Q: The target is a nucleotidyltransferase domain protein from Spirochaetes bacterium ADurb.Bin110: MTNKIEYLDRIMDKLGELNIYKVILFGSYANGSADEESDIDLIVILDEDYSPKDYDDWLEIKMKVRRVLREINNDVALNLLVYTRPQYEMIRNEMNSFQKEIHETGKVLYEKAS

The starting binder is a nanobody, numbered sequentially along its chain: QVQLAESGGGLVQAGGSLRLSCAASGRNFSFEAMGWFRQAPGKERDFVAGIEVGFGLTYYADSVKGRFTITRDNYKNTLYLQMDSLKPEDTAVYYCKGHAINFRTGETYDVWGQGTLVTVSS

In silico complex, binder last:
Amino acid sequence: MTNKIEYLDRIMDKLGELNIYKVILFGSYANGSADEESDIDLIVILDEDYSPKDYDDWLEIKMKVRRVLREINNDVALNLLVYTRPQYEMIRNEMNSFQKEIHETGKVLYEKAS
Amino acid sequence: QVQLAESGGGLVQAGGSLRLSCAASGRNFSFEAMGWFRQAPGKERDFVAGIEVGFGLTYYADSVKGRFTITRDNYKNTLYLQMDSLKPEDTAVYYCKGHAINFRTGETYDVWGQGTLVTVSS
């Protein structure tokens, strides 16, 4: 039986099927307070060069990642925030309490070399 | 399972304001996005405004930009639509929509509310 630590390895292996720019772990797994009931909280930035035009276009971007992780999500709850690179650059330029949390306690699990 | 309930509709004069609310209830779910749609008599249901869960990015139909504001209360699991500078052409049944995921199964699905009528008189 796979423990929760090994879920991250499986997740990263599956995300290898996609063109990923960056993956950031946040929440209880990143700050060390996770227990057996905790979600795994991830920000996934796709290495894609467009901004979604509308609500449905944006949902499809998130669904790409959901589909790849479907099997793992059956075993562990995943809170996924999915963006393209242009969206991520826009978000980085806005400061709020959530951005501060990500900056202060988030852990970069993967970042594509420039 | 997951249910959405709109409220706040009514009759208002042109130039007036209304605030719609959409309360979510249920178990083993989260929303990845929520939005407002509207359907005027004899018309198809049109997108009005949407908000993604996370950093809270918003999207608006051109016809409502600058007049309508979508917000979400994470603690109450409630979606709002502030409608200012209302026009007669805003008259419609307004629907709340959520794109949900069941945490236990990984299944995704759309949820619609029952609708709330907004009538804007000239």
């Amino acid at each position: 039986m796979t423990n929760k630590i090994e879920y991250l390895d499986r997740i990263m292996d599956k995300l290898g099927e996609l063109n990923i720019y960056k993956v950031i772990l946040f929440g209880s797994y990143a700050n060390g307070s996770a227990d057996e009931e905790s979600d795994i909280d991830l920000i996934v930035i796709l290495d894609e060069d467009y901004s979604p035009k509308d609500y449905d276009d944006w949902l499809e971007i998130k669904m790409k990642v959901r589909r790849v992780l479907r099997e793992i999500n059956n075993d562990v709850a995943l809170n996924l925030l999915v963006y393209t690179r242009p969206q991520y650059e826009m978000i980085r330029n806005e400061m709020n309490s959530f951005q501060k949390e990500i900056h202060e306690t988030g852990k970069v699990l993967y970042e594509k070399a420039s | 399972q997951v249910q959405l309930a709109e409220s706040g509709g009514g009759l208002v004069q042109a130039g007036g304001s209304l605030r719609l609310s959409c309360a979510a209830s249920g178990r083993n779910f989260s929303f990845e996005a929520m939005g407002w749609f509207r359907q005027a008599p004899g018309k198809e249901r049109d997108f009005v405004a949407g908000i993604e869960v996370g950093f809270g990015l918003t999207y608006y139909a051109d016809s409502v930009k600058g007049r309508f504001t979508i917000t979400r209360d994470n603690y109450k699991n409630t979606l709002y639509l502030q409608m200012d500078s209302l026009k007669p052409e805003d008259t419609a049944v307004y629907y709340c929509k959520g794109h949900a995921i069941n945490f236990r199964t990984g299944e995704t699905y759309d949820v619609w509310g029952q609708g709330t009528l907004v009538t804007v008189s000239s």

A: Every structure and binding outcome here is a computational prediction, not a measurement.

Q: The first mutant pairs A33P in CDR1 with Y59F in CDR2. The binder's Ala33 rests on target Tyr55 and Trp58, and its Tyr59 hydrogen-bonds to target Gln87. Can you tell me whether these substitutions damage the interface?

A: No, they are predicted to benefit binding, and this mutant becomes the incumbent, the design to beat. Pro33 meets target Tyr55 and Leu59, with a backbone hydrogen bond to the former, while Phe59 lies against target Pro52, Asp54 and Trp58. Nonpolar packing may outweigh the lost salt bridge between binder Glu32 and target Arg66, though neither substitution can be credited alone.

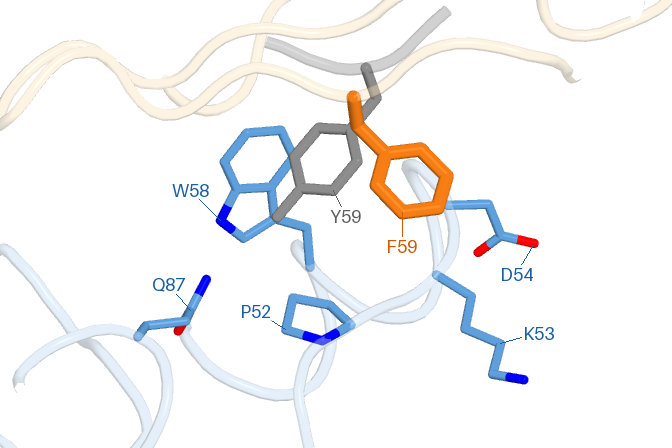
Y59F near target Pro52, Trp58 and Gln87, with the old side chain gray, the new one orange and target residues blue. Here and below, any dashes link polar atoms that lie close in one sampled model; the text goes by what most predictions agree on, which may be fewer bonds.

Q: Phe55 in the binder's CDR2 nestles among target Ile43, Tyr83, Ile91, Phe98 and Gln99, with a backbone hydrogen bond to Tyr83. Would F55I make the binder better?

A: Probably not; the prediction is far worse. Ile55 reaches only target Ile91, and the binder shifts position. A shorter, branched side chain apparently cannot fill this largely hydrophobic pocket.

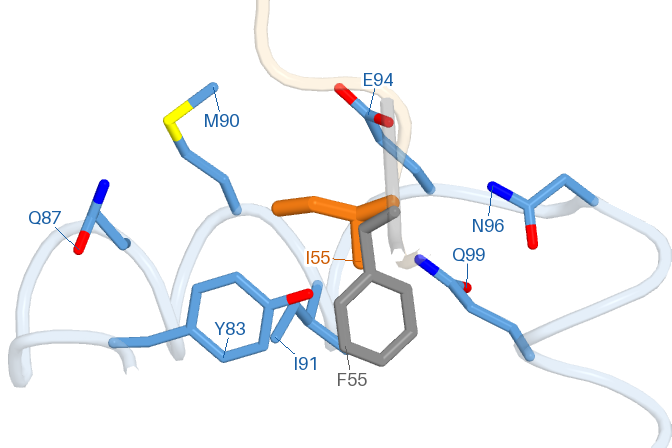
F55I with target Tyr83, Ile91 and Gln99.

Q: Gly106 in CDR3 grazes target Arg66 and Asn73. What is the impact of G106S on binding strength?

A: Predicted strength is essentially unaffected, so the incumbent stays. Ser106 leans on target Asn73, a small addition that seems to matter little.

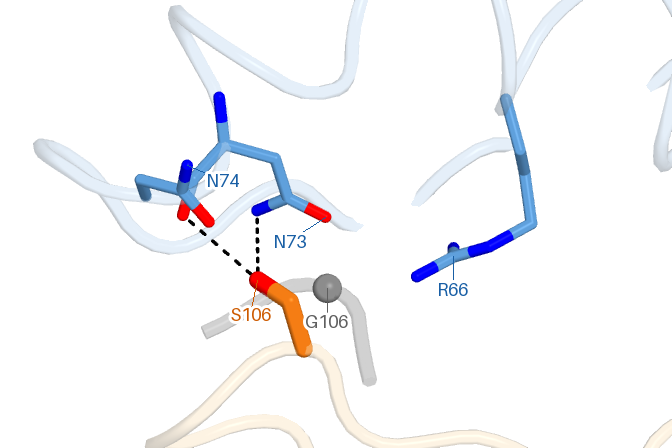
G106S with target Arg66, Asn73 and Asn74.

Q: Its neighbor Thr105 just brushes target Asn73 and Asn74. Is T105S harmful or helpful to the complex?

A: Neither; it is modelled as roughly neutral and is not kept. Serine makes the same faint contacts, suggesting that threonine's methyl group contributes little.

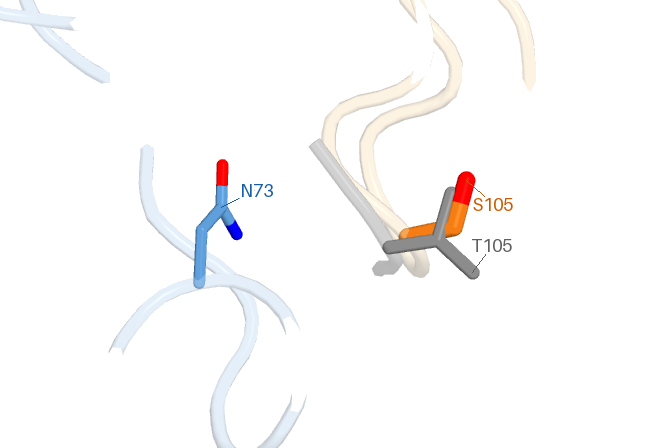
T105S beside target Asn73.

Q: Binder Phe59 covers target Pro52, Asp54 and Trp58. In CDR3, Ile101 contacts target Lys62 and Arg66, and Thr108 skims target Met63 and Arg66. What happens to binding with F59M, I101V and T108D?

A: It is predicted to go up, and all three enter the incumbent. Met59 keeps the same partners, Val101 retains target Arg66, and Asp108 touches target Met63 and forms a salt bridge with Arg70. Binder Glu52 also pairs with target Lys62. Better charge matching with this basic helix is plausible, but the substitutions are not tested separately.

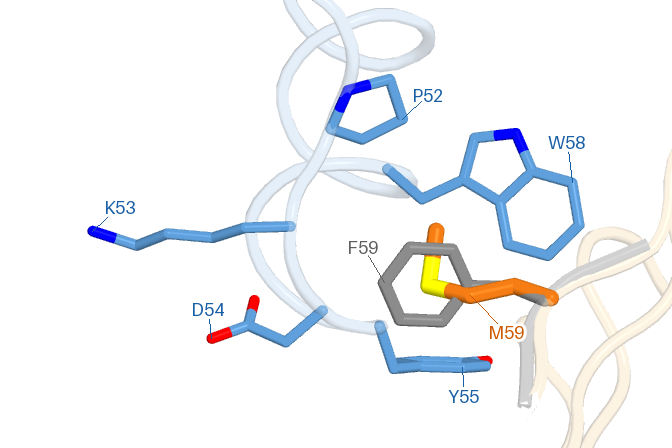
F59M with target Pro52, Asp54 and Trp58.

Q: Gly50 in CDR2 makes only glancing contact with target Trp58. Does G50W damage the interface?

A: Yes, modelled binding suffers badly. Trp50 reaches target Asp54, Tyr55 and Trp58, but binder Pro33 and Met59 lose contacts, and Glu52 loses its salt bridge. The large ring probably crowds an already fitted surface.

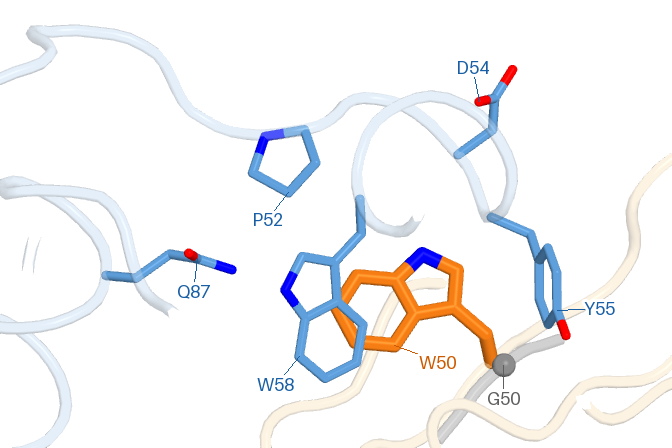
G50W with target Asp54, Tyr55 and Trp58.

Q: Glu52 in CDR2 lies against target Trp58 and Tyr83, hydrogen-bonds to that tyrosine and pairs with Lys62. Asn102 in CDR3 hardly reaches target Asn73. Would E52L with N102D improve the binder?

A: Probably not; it looks worse in the prediction. Leu52 preserves the packing without the polar bonds, Asp102 has no lasting partner, and binder Phe55 loses its backbone hydrogen bond. These losses may outweigh new bonds elsewhere to target Lys62 and Arg66, though either substitution could be responsible.

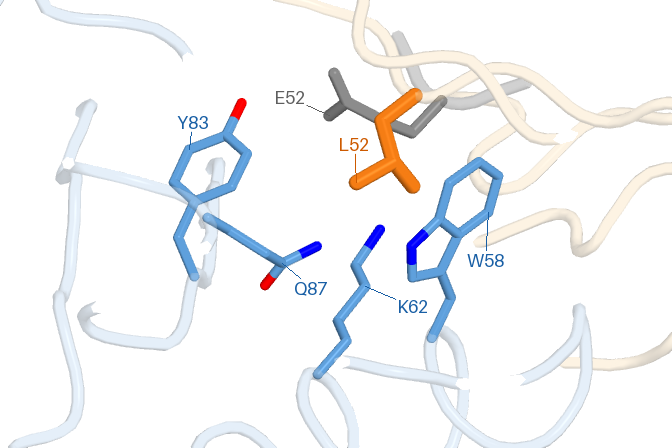
E52L with target Trp58, Lys62 and Tyr83.

Q: Binder Pro33 now touches target Tyr55, Trp58, Leu59 and Lys62, with its backbone bonded to Tyr55. How does P33Y affect binding strength?

A: Computed strength falls sharply. Tyr33 has the same partners, although the salt bridge from binder Glu52 to target Lys62 disappears. The contacts hardly explain so large a drop; tyrosine may simply be too bulky here.

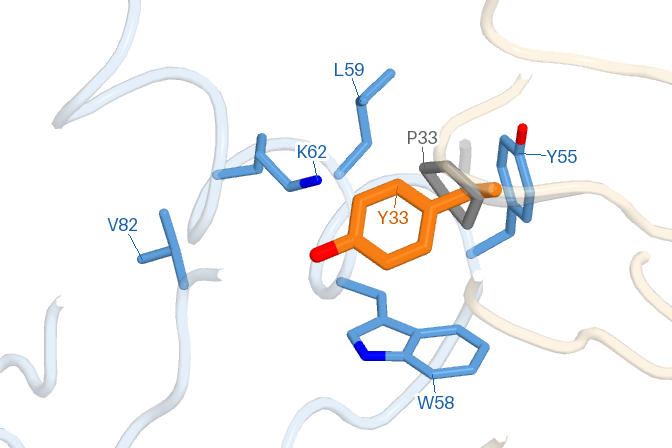
P33Y with target Tyr55, Trp58, Leu59 and Lys62.

Q: Ser30 in CDR1 has no stable contact with the target. Does S30R harm or help the complex?

A: It is predicted to help, and joins the incumbent. Arg30 forms a salt bridge with target Asp39 and rests against Asn79, although binder His99 loses a backbone hydrogen bond. The long, positive side chain likely reaches an acidic partner that serine cannot.

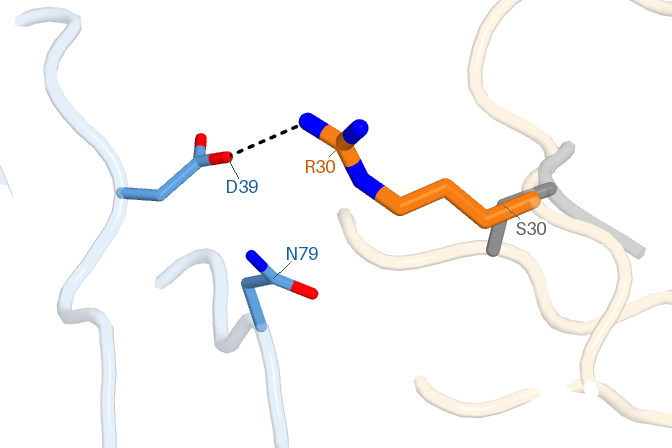
S30R with target Asp39 and Asn79.

Q: In this incumbent, the backbone of binder Gly106 hydrogen-bonds to target Arg70 and Asn73. What happens to binding in the G106L mutant?

A: It is expected to go down. Leu106 touches target Asn73 and Asn74, but those backbone bonds vanish, as do the ones from binder Phe103 to target Asn73 and Leu78. Since serine is tolerated earlier, leucine's size may be what disturbs the loop.

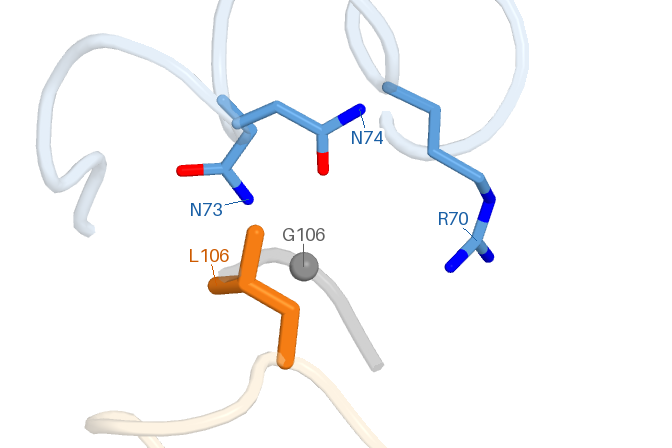
G106L with target Arg70, Asn73 and Asn74.

Q: Binder Pro33 sits against target Tyr55, Trp58 and Leu59 and still has its backbone bond. Can you tell me whether P33G hurts the interface?

A: No, predicted binding improves, and Gly33 is carried forward. It scarcely touches the target, but binder Glu32 gains packing with target Trp58 and a salt bridge to Arg66, and binder Arg30 bonds to the backbone of target Leu78. Some contacts go, including binder Glu52's salt bridge. Glycine may give CDR1 the room and flexibility to seat its charged residues better.

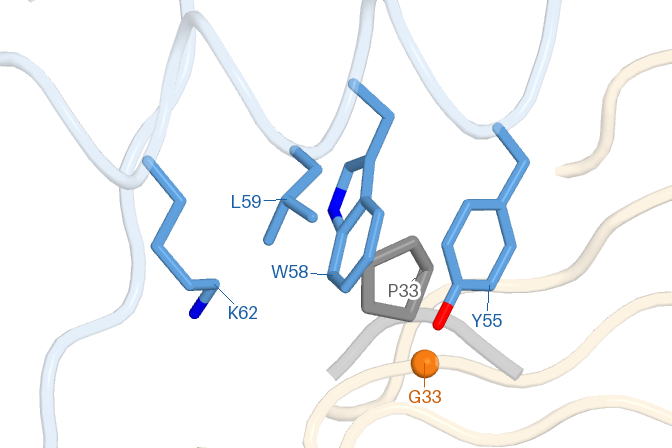
P33G with target Tyr55, Trp58 and Leu59.

Q: Gly54 in CDR2 lightly touches target Leu81, Tyr83 and Phe98. Would G54P make a better binder?

A: Probably not; the prediction looks unchanged, and glycine stays. Pro54 presses against target Leu81 and Phe98, but binder Arg30 loses its contacts, so gain and loss may cancel.

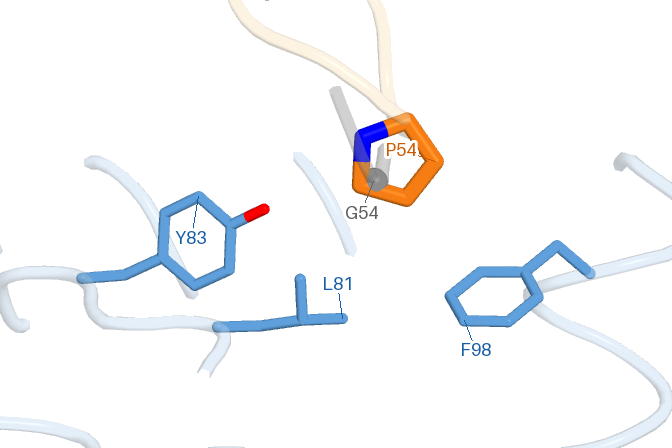
G54P with target Leu81, Tyr83 and Phe98.

Q: Binder Phe55 occupies its hydrophobic pocket, and nearby Leu57 in CDR2 covers target Tyr83, Gln87 and Ile91. What do F55L and L57E do to binding strength?

A: Modelled strength decreases greatly. The binder moves, placing Leu55 by target Asn79 and Leu81, while Glu57 bonds to target Lys62 and Tyr83. Binder Arg30 loses its partners too. Removing the ring while adding a charge beside it probably unseats CDR2 from the pocket.

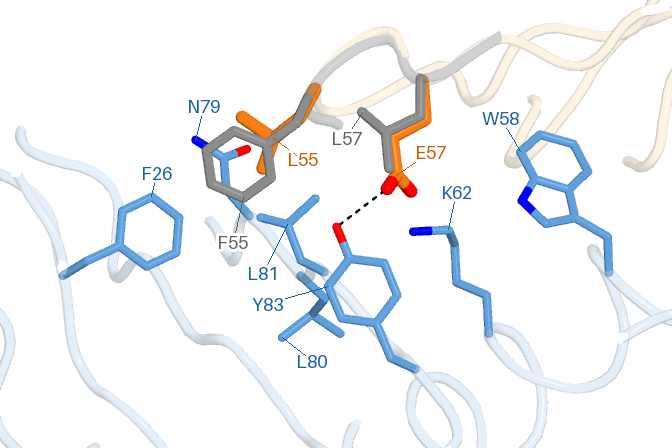
F55L and L57E near target Lys62, Asn79, Leu81 and Tyr83, with the old binder overlaid on the new pose.

Q: Binder Glu32 touches target Trp58 and forms salt bridges with Lys62 and Arg66, while binder Phe55 and Leu57 share target Tyr83 and Ile91. Is combining E32G, F55Y and L57K harmful or helpful?

A: Very harmful, by the prediction. No reliable binding arrangement emerges, so new contacts cannot be described. Losing the salt bridges and bringing polar groups to a hydrophobic patch are both possible causes.

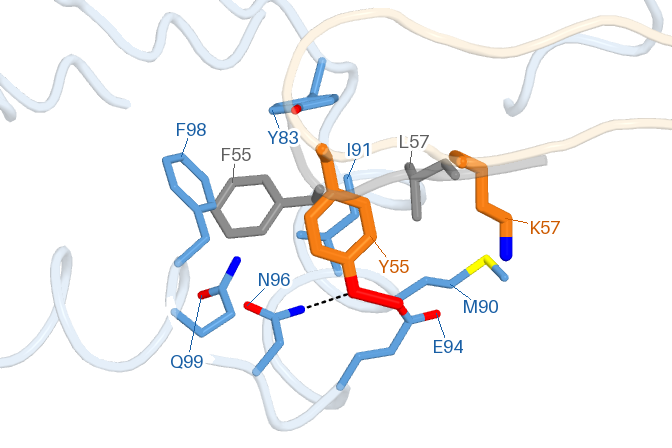
F55Y and L57K with target Tyr83, Ile91 and Phe98.

Q: Binder Glu52 contacts target Trp58 and hydrogen-bonds to Tyr83, and binder Leu57 lies on target Tyr83, Gln87 and Ile91. Where does binding go with E52Q and L57F?

A: It is predicted to go down. Gln52 keeps the packing but bonds instead to target Gln87 and the Val82 backbone. Phe57 meets target Gln87 and Met90, leaving Tyr83 and Ile91. The fit around target Tyr83 may be poorer, though new contacts elsewhere make the cause uncertain.

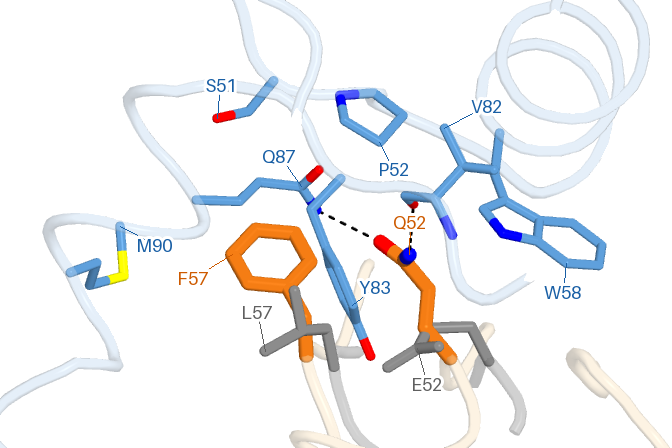
L57F and E52Q with target Val82, Tyr83, Gln87 and Met90.

Q: The binder's Phe55 still contacts target Ile43, Tyr83, Ile91, Phe98 and Gln99. Does F55V damage the interface?

A: Yes, computed binding suffers severely. Val55 retains target Tyr83, Ile91 and Phe98 but loses Ile43, Gln99 and the backbone hydrogen bond. Like isoleucine, valine seems to lack the ring's reach and flat surface.

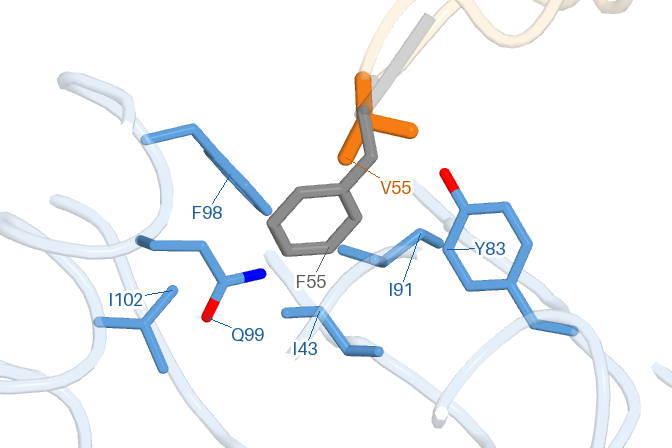
F55V with target Ile43, Tyr83, Ile91, Phe98 and Gln99.

Q: Binder Gly33 grazes target Tyr55 and Trp58, binder Met59 spans target Pro52, Lys53, Asp54 and Trp58, and Lys97 in CDR3 leans on target Tyr55. Would G33R, M59I and K97R improve the binder?

A: Probably not; the modelled complex looks much worse. Arg97 gains a salt bridge to target Asp56, but Ile59 keeps only target Asp54 and Trp58. Arg33 presses on target Tyr55 and Trp58 with its positive charge near Lys62. Repulsion, crowding and lost packing could all contribute.

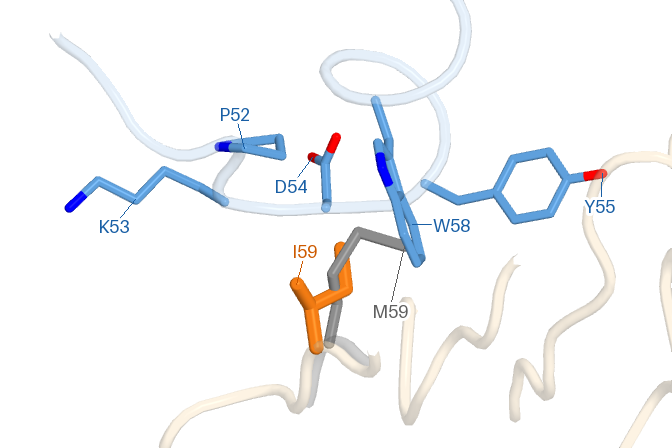
M59I with target Pro52, Lys53, Asp54 and Trp58.

Q: Binder Val53 in CDR2 skims target Leu81 and Tyr83, while binder Gly33 brushes target Tyr55 and Trp58 and binder Phe55 fills its pocket. What is the impact of G33Q, V53L and F55V?

A: Predicted binding strength drops steeply. Gln33 hydrogen-bonds to target Tyr55 and touches Trp58 and Leu59, Leu53 finds no consistent partner, and Val55 again covers only part of the pocket. F55V is very damaging alone, so it could account for the drop; the others do not rescue it.

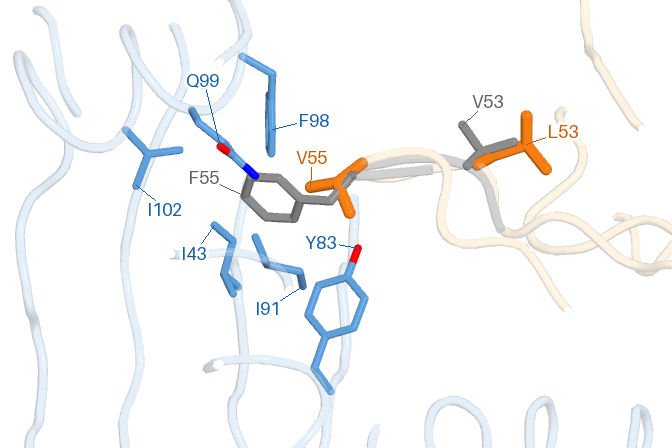
F55V and V53L with target Ile43, Tyr83, Ile91 and Phe98.

Q: Binder Arg30 pairs with target Asp39, binder Glu32 with target Lys62 and Arg66, and binder Asp108 with target Arg66 and Arg70. Are R30S, E32D and D108T together harmful or helpful?

A: They are predicted to be strongly harmful. Ser30 loses hold of the target, Asp32 still touches target Lys62 but forms a salt bridge only with Arg66, and Thr108 merely rests on target Met63. Thinning this network of opposite charges is the likely cause.

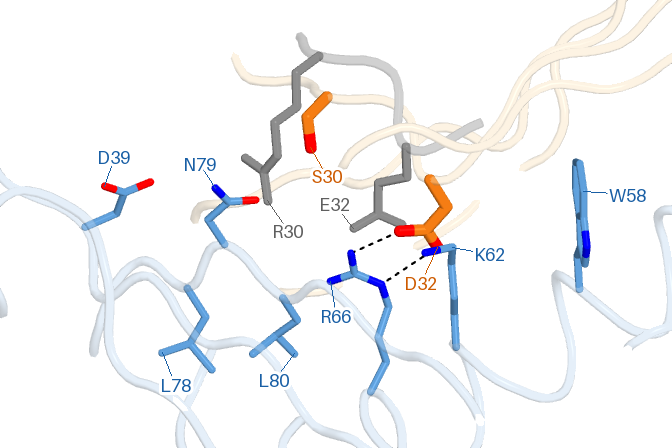
E32D and R30S with target Asp39, Lys62, Arg66 and Asn79.

Q: Which design comes out best overall?

A: The incumbent established by P33G, which differs from the start by S30R, A33G, Y59M, I101V and T108D. It is predicted to bind far better than the starting nanobody, with a confidently modelled interface.

Its sequence is: QVQLAESGGGLVQAGGSLRLSCAASGRNFRFEGMGWFRQAPGKERDFVAGIEVGFGLTMYADSVKGRFTITRDNYKNTLYLQMDSLKPEDTAVYYCKGHAVNFRTGEDYDVWGQGTLVTVSS

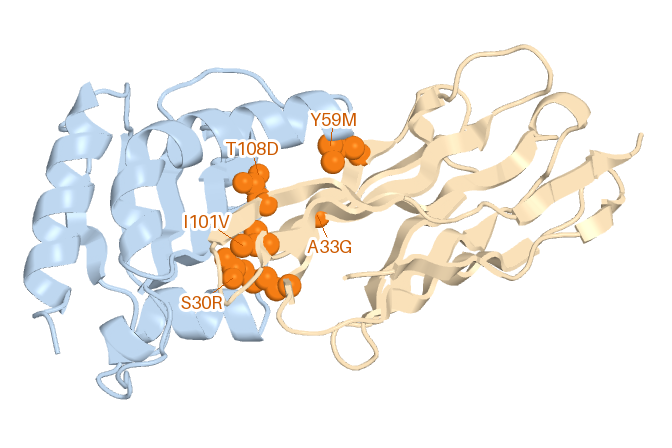
The final complex, with the target pale blue, the binder pale orange and side chains that differ from the start as orange spheres.

Q: What does this target want from a binder?

A: The predictions favor phenylalanine at binder position 55, in the pocket around target Tyr83, Ile91 and Phe98, supported by the binder's Leu57 and Glu52. They also favor complementary charges: arginine at 30 facing target Asp39, and glutamate at 32 and aspartate at 108 facing the target helix bearing Lys62, Arg66 and Arg70. The patch around target Tyr55 and Trp58 is covered by the binder's Met59, Lys97, His99 and Asp110 and its framework residues Phe37 and Phe47.

Binder positions 33, 50 and 106 fare best when small, and all are glycine in the final design. The predictions argue against bulk at those sites, against replacing binder Phe55 and against stripping out the salt bridges. Charge at binder position 57 also looks unfavorable, though it appears only alongside substitutions at 55.